User: A leucine on a target loop, ringed by binder side chains, marks this site on the spore coat protein U-like protein from Pseudoxanthomonas. The binder is a helical, 93-residue minibinder.

Target: MNRTLRCGLLMATVFAVSVIPEARAGSVSGNIDATITIGTGCSVTNGTLNGGQNQFGSVDFGEHALLVNNIDADAAAATGGGPIQVTCSLALGYAVGIDYGQHATGNQRRMALGVLDSIDYGLFKDPARTQPWGPIGSGSEMLGLIAVATAFDVPVHGRVPPQGVSGIKLPGVYTDTVVMTVAW

Starting design: NDDDEEEERRRVHRIVKRRFRALSDQGFDILKRFARQIIREHGDDELGRLARRLLRRIERFQAQEEIDEEALDELAEAFVDFVFKLDEVRRSQ

Here is the predicted structure of the unmutated complex.
Amino acid sequence: MNRTLRCGLLMATVFAVSVIPEARAGSVSGNIDATITIGTGCSVTNGTLNGGQNQFGSVDFGEHALLVNNIDADAAAATGGGPIQVTCSLALGYAVGIDYGQHATGNQRRMALGVLDSIDYGLFKDPARTQPWGPIGSGSEMLGLIAVATAFDVPVHGRVPPQGVSGIKLPGVYTDTVVMTVAW
Amino acid sequence: NDDDEEEERRRVHRIVKRRFRALSDQGFDILKRFARQIIREHGDDELGRLARRLLRRIERFQAQEEIDEEALDELAEAFVDFVFKLDEVRRSQ
């Protein structure tokens, strides 16, 4: 009995003596905690999140009536205004790969209009479009070093080649999604 | 300044050594793949020779069950030599 009552009740009795209802000035105090976490590895600095998934960028080939010539476009980062950029800490080398998307035949990427039609396209590491992108481990990934600089651009040069003999495709918006992976 | 370049080289060597201590097997595999790519592209020129040396130092370092400080120093030196030459070659183009 005595063990459980002796500390708590004495503290409460002291505060009950201060029953002046008319406090003049008051204050409220609280903490603001500041926290930063510095991780190791690589991240895409100019991407966004959409529904909890990373969005790194897009390639928009624009609008065309016939597909009888090469149509070239470069990837822009999701935040706009430039190429996809990766920043790394404590990494010496990196690998970047791009998969073949959701509508490929073998290694040939395709944008699709639902199930009705598709358009072949390529993604390339170089502006001349001679070095295709592939997944990590394919031999067509991008490899590099980070010793002095902590950031690098990931160049993605797209091309829609002429489509069939006539270049005629069903009207509509053709889409595909590819997954870019950065390993270190 | 030649003194400034030598001091920067020593600073990079210390940083690189620290990074190699913590590098994962994946990190080493990426470096070996990059070195092999440079060997294919450069053959027996100086950059190709430095890439071969780096590859051998990585393999020797990984063969150790415990960190060998001499092997780590040699690995870091090989990496620094390779990176500085790579940067020189790329700036001249």
């Amino acid at each position: 009995m005595n063990r459980t009552l002796r500390c708590g009740l004495l503290m409460a009795t002291v505060f009950a003596v201060s029953v002046i209802p008319e406090a003049r000035a008051g204050s409220v105090s609280g903490n603001i905690d500041a926290t930063i976490t510095i991780g190791t590895g690589c991240s895409v600095t100019n991407g966004t999140l959409n529904g909890g998934q990373n969005q790194f960028g897009s390639v928009d080939f624009g609008e065309h009536a016939l597909l009888v010539n090469n149509i070239d476009a470069d990837a822009a980062a999701a935040t706009g205004g430039g190429p996809i950029q990766v920043t790394c800490s404590l990494a010496l080398g990196y690998a970047v790969g791009i998969d073949y998307g959701q509508h490929a035949t073998g290694n040939q990427r395709r944008m699709a209009l639902g199930v009705l039609d598709s358009i072949d396209y390529g993604l390339f590491k170089d502006p001349a479009r001679t070095q295709p992108w592939g997944p990590i481990g394919s031999g067509s990934e991008m490899l590099g070093l980070i010793a002095v600089a902590t950031a690098f651009d990931v160049p993605v040069h797209g091309r829609v080649p002429p489509q069939g003999v006539s270049g005629i495709k069903l009207p509509g918006v053709y889409t595909d999604t590819v997954v870019m992976t950065v390993a270190w | 300044n030649d003194d400034d370049e030598e001091e920067e080289r020593r600073r990079v060597h210390r940083i690189v050594k620290r990074r190699f201590r913590a590098l994962s097997d994946q990190g080493f595999d990426i470096l070996k793949r990059f070195a092999r790519q440079i060997i294919r592209e450069h053959g027996d020129d100086e950059l190709g020779r430095l890439a071969r040396r780096l590859l051998r130092r990585i393999e020797r370092f990984q063969a150790q069950e415990e960190i060998d400080e001499e092997a780590l120093d040699e690995l870091a030196e090989a990496f620094v030599d390779f990176v500085f030459k790579l940067d020189e070659v790329r700036r001249s183009q």

How do they meet?

Reply: Every structure and binding outcome here is a prediction from modelled complexes, not a measurement. That leucine, target Leu92, touches binder Arg19, Phe20, Leu31 and Phe79. Binder helices 2 and 4 also cover a target strand carrying Leu145. In what follows, residues numbered 89 or higher are the target's, and lower ones are the binder's.

User: Take E7R and V16A in helix 1. Glu7 has no lasting target contact, and Val16 grazes Leu92. What is the expected affinity change?

Reply: A predicted decrease, so the starting sequence remains the working design. Neither new residue holds a contact, though Leu31 now reaches target Gly93. These small shifts don't explain the result or single out either substitution.

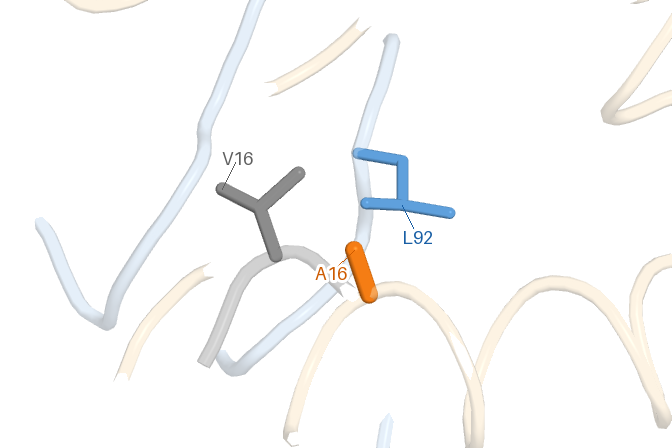
V16A beside target Leu92, with the old side chain gray, the new one orange and the target blue. In every panel, a dashed line is a polar contact in that particular model; the text counts only contacts that most of the models share.

User: In helix 2, Phe34 lies along Leu143, Gly144 and Leu145. In helix 4, Phe79 touches Leu92, Leu145 and Ala147, and Val83 touches Ala147. Give me a call on F34T, F79M and V83T: keep, cut, or indifferent?

Reply: Cut; predicted binding worsens. Thr34 loses Leu143 and Met79 retains only Leu145, although Thr83 adds Val148. Removing both rings probably leaves this hydrophobic surface less well covered.

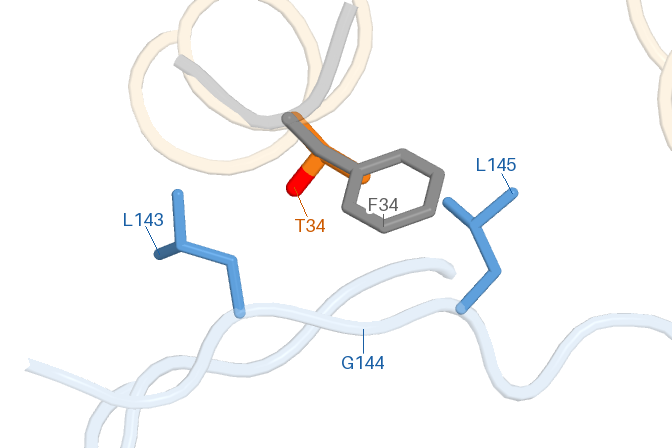
F34T with target Leu143, Gly144 and Leu145.

User: Ile15 in helix 1 and Leu50 in helix 3 make no consistent target contact, while Val83 rests on Ala147. What verdict would you give I15Y, L50A and V83H?

Reply: Favourable; modelled binding goes up, and this becomes the working design. Tyr15 hydrogen-bonds to the backbone of target Leu90 and leans against Leu90 and Ala147. His83 keeps Ala147, Ala50 makes no contact, and binder Leu31 and Leu86 pick up Gly93 and Leu145, respectively. A tyrosine bridging the target's loops is a plausible cause, though this design doesn't isolate it.

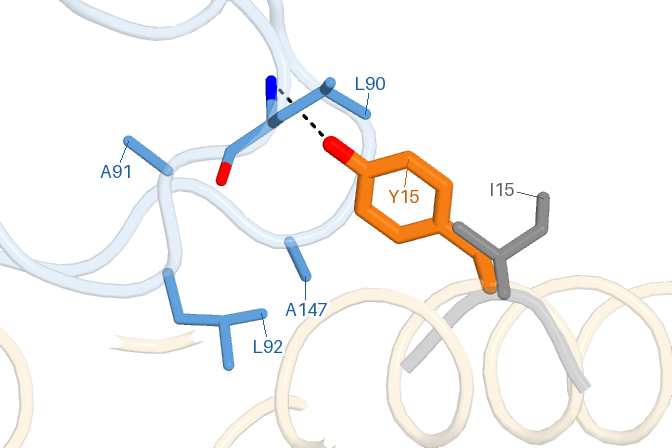
I15Y with target Leu90, Ala91, Leu92 and Ala147.

User: Val16 now sits against Leu92, and Leu31 in helix 2 against Leu92 and Gly93. Gain, loss or no change from V16I with L31N?

Reply: A large predicted loss, so both are dropped. Ile16 contacts Ala147 instead, while Tyr15 loses it. Asn31 hydrogen-bonds to the Gly93 backbone but gives up Leu92. That bond may be poor compensation for hydrophobic packing, though Ile16 could also contribute.

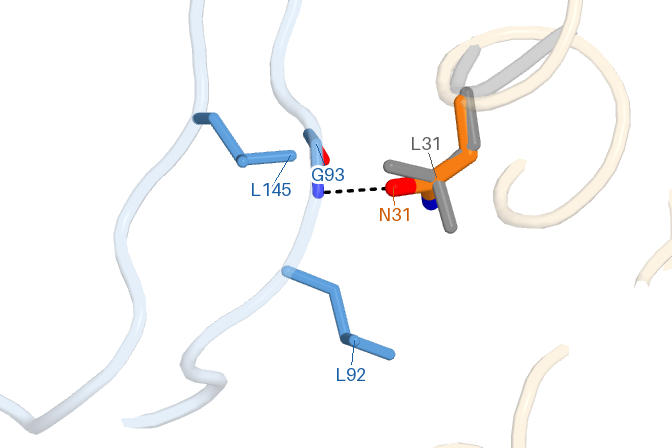
L31N with target Leu92, Gly93 and Leu145.

User: V12F, L23E and L31D: good idea or bad idea for binding? Val12 in helix 1 touches Val148, Leu23 in a binder loop brushes Leu92, and Leu31 meets Leu92 and Gly93.

Reply: Bad idea; predicted binding drops sharply, and the working design stands. Phe12 meets Ala147, which Phe79 loses, and Glu23 still only brushes Leu92. Asp31 trades its packing for a hydrogen bond to the Gly93 backbone. Carboxylates are costly to strip of water, so they probably sit poorly beside the target's leucine.

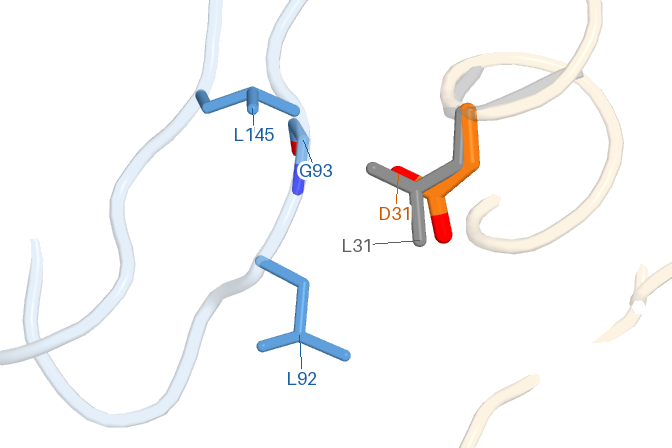
L31D with target Leu92, Gly93 and Leu145.

User: Ile30 in helix 2 nestles among Gly93, Tyr94, Ala95, Ala183 and Trp184. Phe79 touches Leu92, Leu145 and Ala147. What affinity change is expected for I30D with F79Y?

Reply: A large predicted decrease, and the pair is discarded. The binder can't be placed reliably, so there are no new contacts to read. Burying a charge in Ile30's broad footprint could be responsible, but this design alone can't separate the substitutions.

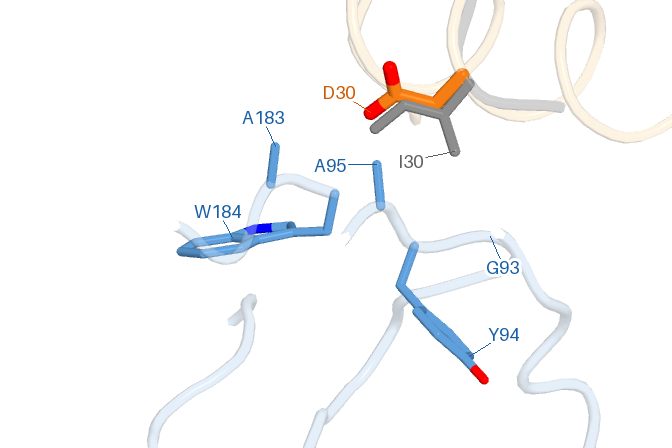
I30D, laid onto the earlier design's pose, with target Gly93, Tyr94, Ala95, Ala183 and Trp184.

User: Now F79Y alone, at that same ring against Leu92, Leu145 and Ala147. Keep, cut, or indifferent?

Reply: Keep; computed binding improves, and Tyr79 joins the working design. It stays against Leu92 and Leu145 and hydrogen-bonds to the backbones of Leu92 and Ile146. Its Ala147 contact goes, as does Leu31's with Gly93. The hydroxyl seems to satisfy backbone groups while the ring preserves hydrophobic cover. This also implicates I30D in the previous loss.

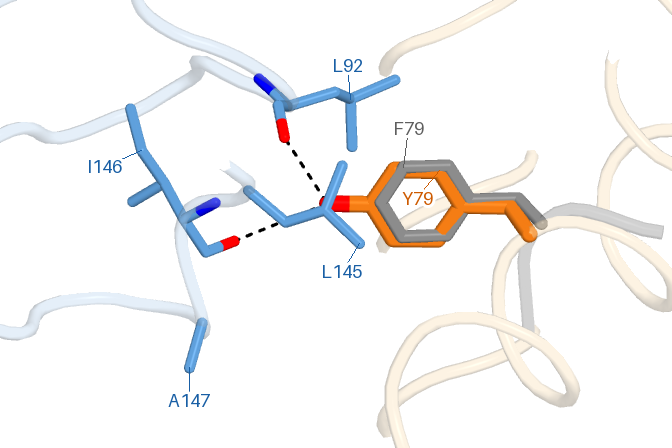
F79Y with target Leu92, Leu145, Ile146 and Ala147.

User: Val16 contacts Leu92, while Glu70 in helix 4 has no regular target partner. What is your verdict on V16A with E70D?

Reply: Favourable; predicted binding goes up, and both carry forward. Ala16 only skims Leu92, and Asp70 makes no contact. However, Tyr15 gains Leu92 and a hydrogen bond to the Ala91 backbone, and binder Gln37 reaches Leu143. Alanine may give the tyrosine room to settle. V16A fared worse earlier, but with E7R and without either new tyrosine, so context may matter.

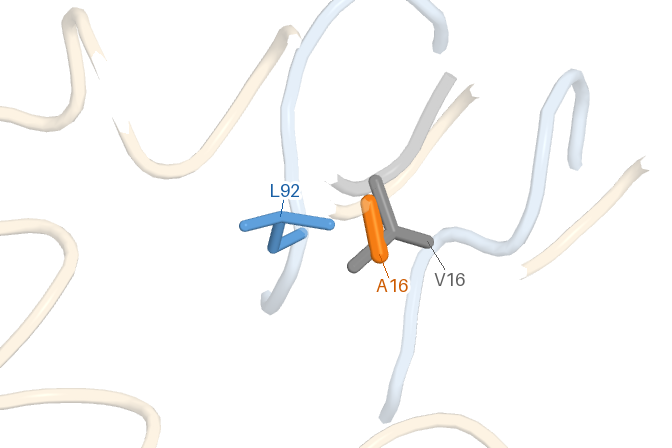
V16A beside target Leu92.

User: Leu31 rests against Leu92. Gain, loss or no change from L31W?

Reply: A large loss in predicted binding, so Leu31 stays. No trustworthy bound arrangement emerges. Tryptophan is hydrophobic too, but its rigid double ring is probably too bulky for this space.

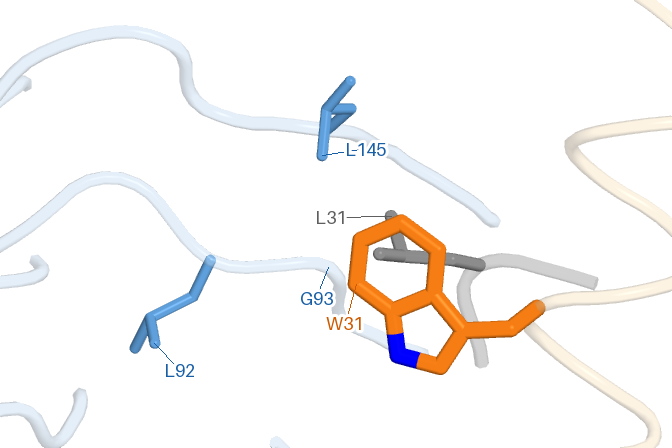
L31W with target Leu92, Gly93 and Leu145.

User: Tyr15 now hydrogen-bonds to the backbones of Leu90, Ala91 and Val148, and lies against Leu92, Ala147 and Val148. Is Y15E a good idea or a bad one?

Reply: A bad one; modelled binding falls steeply, and Tyr15 stays. Glu15 merely grazes Leu90, and Gln37 loses Leu143. Binder Arg19 gains hydrogen bonds to the backbones of Ser89, Ala91 and Ile146, but these apparently can't replace a ring seated between the loops.

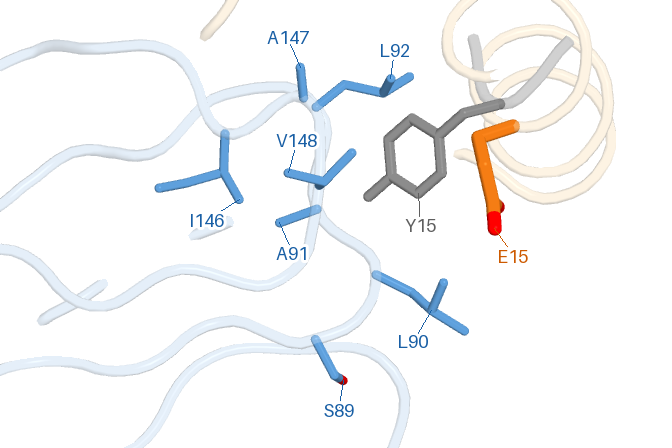
Y15E with target Ser89 to Leu92 and Ile146 to Val148.

User: Phe20 in helix 1 touches Leu92, and Phe34 spans Leu143, Gly144 and Leu145. What is the expected affinity change for F20L with F34Q?

Reply: A large computed decrease, so neither is kept. Leu20 still meets Leu92, but Gln34 holds only Leu143. Tyr15 loses its bond to Leu90, while Val12 gains Ala147. A polar amide likely covers the strand less well than a flat ring, though F20L may share the blame.

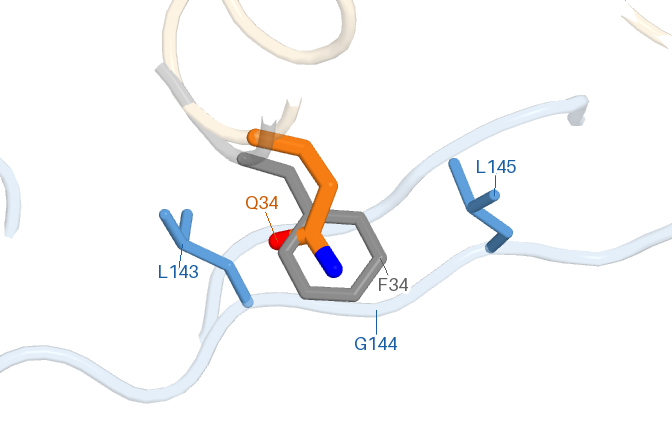
F34Q with target Leu143, Gly144 and Leu145.

User: Arg11 in helix 1 touches Val148, Tyr15 bridges the target loops, and Arg33 in helix 2 touches Leu143 and forms a salt bridge with Glu141. Your call on R11I, Y15K and R33I?

Reply: Cut; binding is predicted to worsen. Ile11 loses contact, Lys15 just brushes Ala147, and Ile33 keeps Leu143 without the salt bridge. Arg19 gains bonds to the Ala91 and Ile146 backbones, while Tyr79 swaps its Ile146 bond for contact with Ala147. Each substitution removes an interaction, so any could contribute.

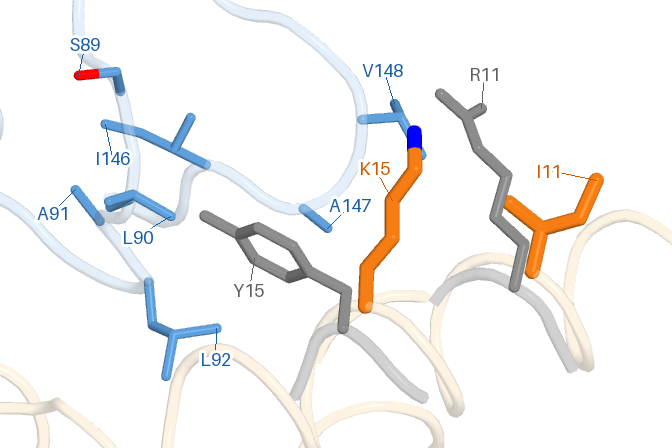
Y15K and R11I with target Ser89 to Leu92 and Ile146 to Val148.

User: What verdict would you give Y15I alone? It puts the starting residue where tyrosine links the Leu92 and Val148 loops.

Reply: Unfavourable; predicted binding goes down, and the working design is unchanged. Ile15 touches only Leu90, and Gln37 loses Leu143, although Arg19 bonds to the Leu90 backbone and Tyr79 gains Ala147. This reversal isolates a benefit from Tyr15, probably owed to its reach and its hydroxyl.

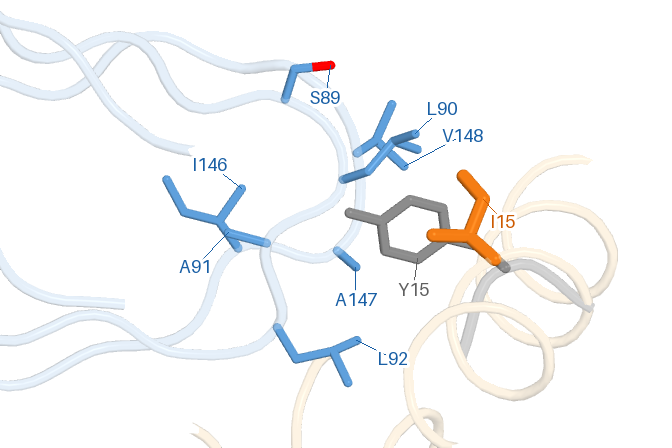
Y15I with target Ser89 to Leu92 and Ile146 to Val148.

User: Combine Y15I with H83F and D87E. Tyr15 ties those loops together, His83 touches Ala147, and Asp87 in helix 4 has no stable contact. Gain, loss or no change?

Reply: A predicted loss, so none carries forward. Ile15 only skims Ala147 and Val148. Phe83 keeps Ala147 and adds Leu145, Leu31 regains Gly93, and Glu87 remains unengaged. The extra packing seems insufficient to make up for the tyrosine.

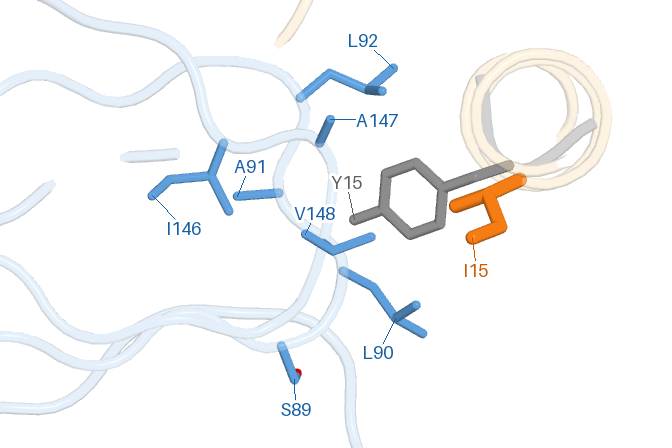
Y15I in the combined design, with target Ser89 to Leu92 and Ile146 to Val148.

User: R11E, L31K and F34Y: good idea or bad? Arg11 meets Val148, Leu31 meets Leu92, and Phe34 covers Leu143 through Leu145.

Reply: Bad idea; expected affinity plunges, and all are dropped. The modelled complex is too uncertain to assign contacts. A charged lysine against Leu92 is a reasonable suspect, given the other designs that replace Leu31, but the individual effects are unresolved.

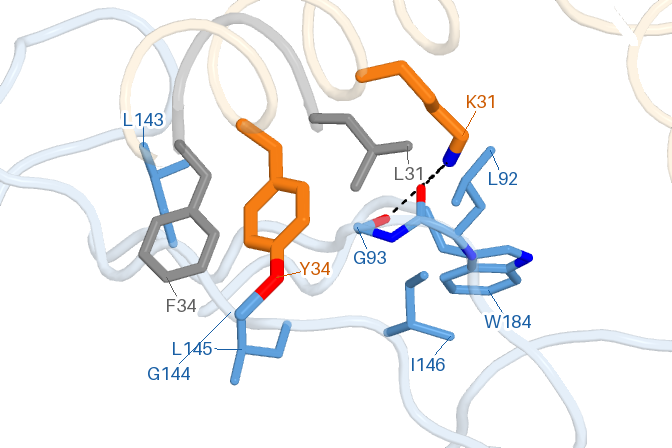
F34Y and L31K with target Leu92, Gly93, Leu143 to Ile146 and Trp184.

User: Tyr15 bonds to the Leu90, Ala91 and Val148 backbones and presses on Leu92, Ala147 and Val148. What affinity change is expected for Y15W?

Reply: A large predicted decrease, so tyrosine remains. Trp15 contacts Leu92, Ile146, Ala147 and Val148, but makes none of those hydrogen bonds. Aromatic packing alone appears inadequate. Since isoleucine also lacks the bonds and costs less, tryptophan's bulk may add a penalty.

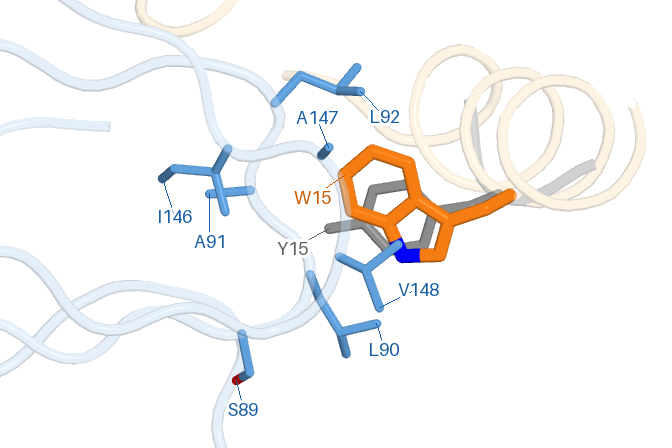
Y15W with target Ser89 to Leu92 and Ile146 to Val148.

User: Arg11 touches Val148, Gln26 in helix 2 hydrogen-bonds to the Trp184 backbone, and Leu31 touches Leu92. Keep, cut, or indifferent on R11W, Q26F and L31F?

Reply: Cut; computed binding is much worse, with no dependable placement on the target. Phenylalanine's side chain can't hydrogen-bond as glutamine's can, and Phe31 may crowd Leu92, but both explanations rest on chemistry alone.

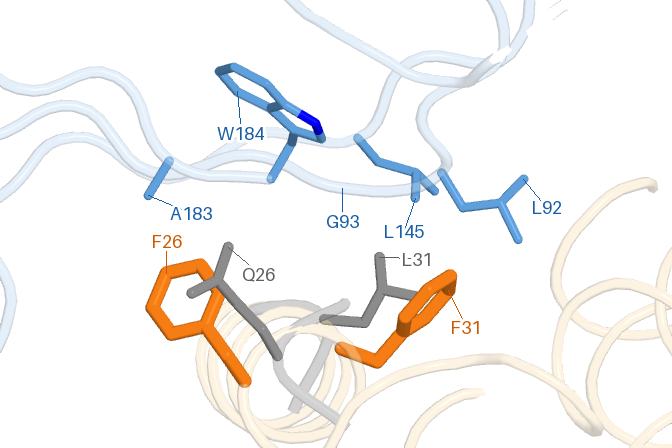
L31F and Q26F with target Leu92, Gly93, Leu145, Ala183 and Trp184.

User: Tyr79 bonds to the Leu92 and Ile146 backbones and lies against Leu92 and Leu145. What is the verdict on Y79L?

Reply: Strongly unfavourable; predicted binding goes far down, and Tyr79 stays. Leu79 retains only Leu145, and binder Leu23 loses Leu92, though Leu31 gains Gly93. Leucine lacks the hydroxyl and is probably too short to span both target leucines.

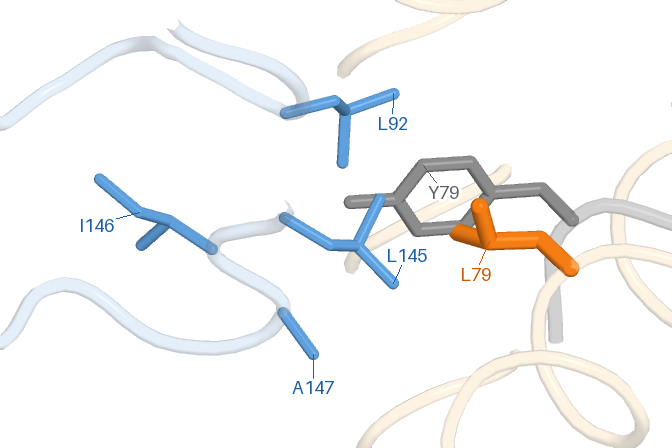
Y79L with target Leu92, Leu145, Ile146 and Ala147.

User: Which design comes out best overall?

Reply: The working design carrying I15Y, V16A, L50A, E70D, F79Y and V83H. It is predicted to bind far better than the start, and its interface is modelled with confidence.

Final design: NDDDEEEERRRVHRYAKRRFRALSDQGFDILKRFARQIIREHGDDELGRAARRLLRRIERFQAQEEIDEDALDELAEAYVDFHFKLDEVRRSQ

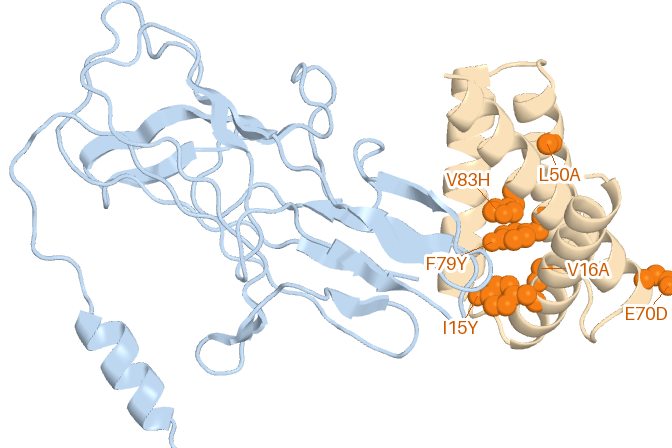
The whole final complex, with the target pale blue, the binder pale orange and side chains that differ from the start as orange spheres.

User: So what does this target want from a binder?

Reply: The predictions favour close hydrophobic cover over target Leu92 and Leu145, together with hydrogen bonds to the nearby loop backbones. Tyrosines at binder positions 15 and 79 supply both, and single substitutions support each. Position 31 appears to need a moderate-sized hydrophobic residue, with leucine the best tried.

The predictions also favour Ile30 against the patch around target Tyr94 and Trp184, and Phe34 along Leu143 to Leu145, though that evidence comes from combined substitutions. Binder Arg19, Phe20 and Leu23 complete the rim around Leu92, Phe82 and Leu86 cover Leu145, and Gln26 and Arg33 add polar links. Ala16 may make room for Tyr15, but like Ala50, Asp70 and His83, it has no separately established benefit.

For predicted affinity, avoid charge at position 30, polar or bulky residues at 31, loss of the ring at 34, and replacements at 15 or 79 that give up tyrosine's bonds to the target backbone.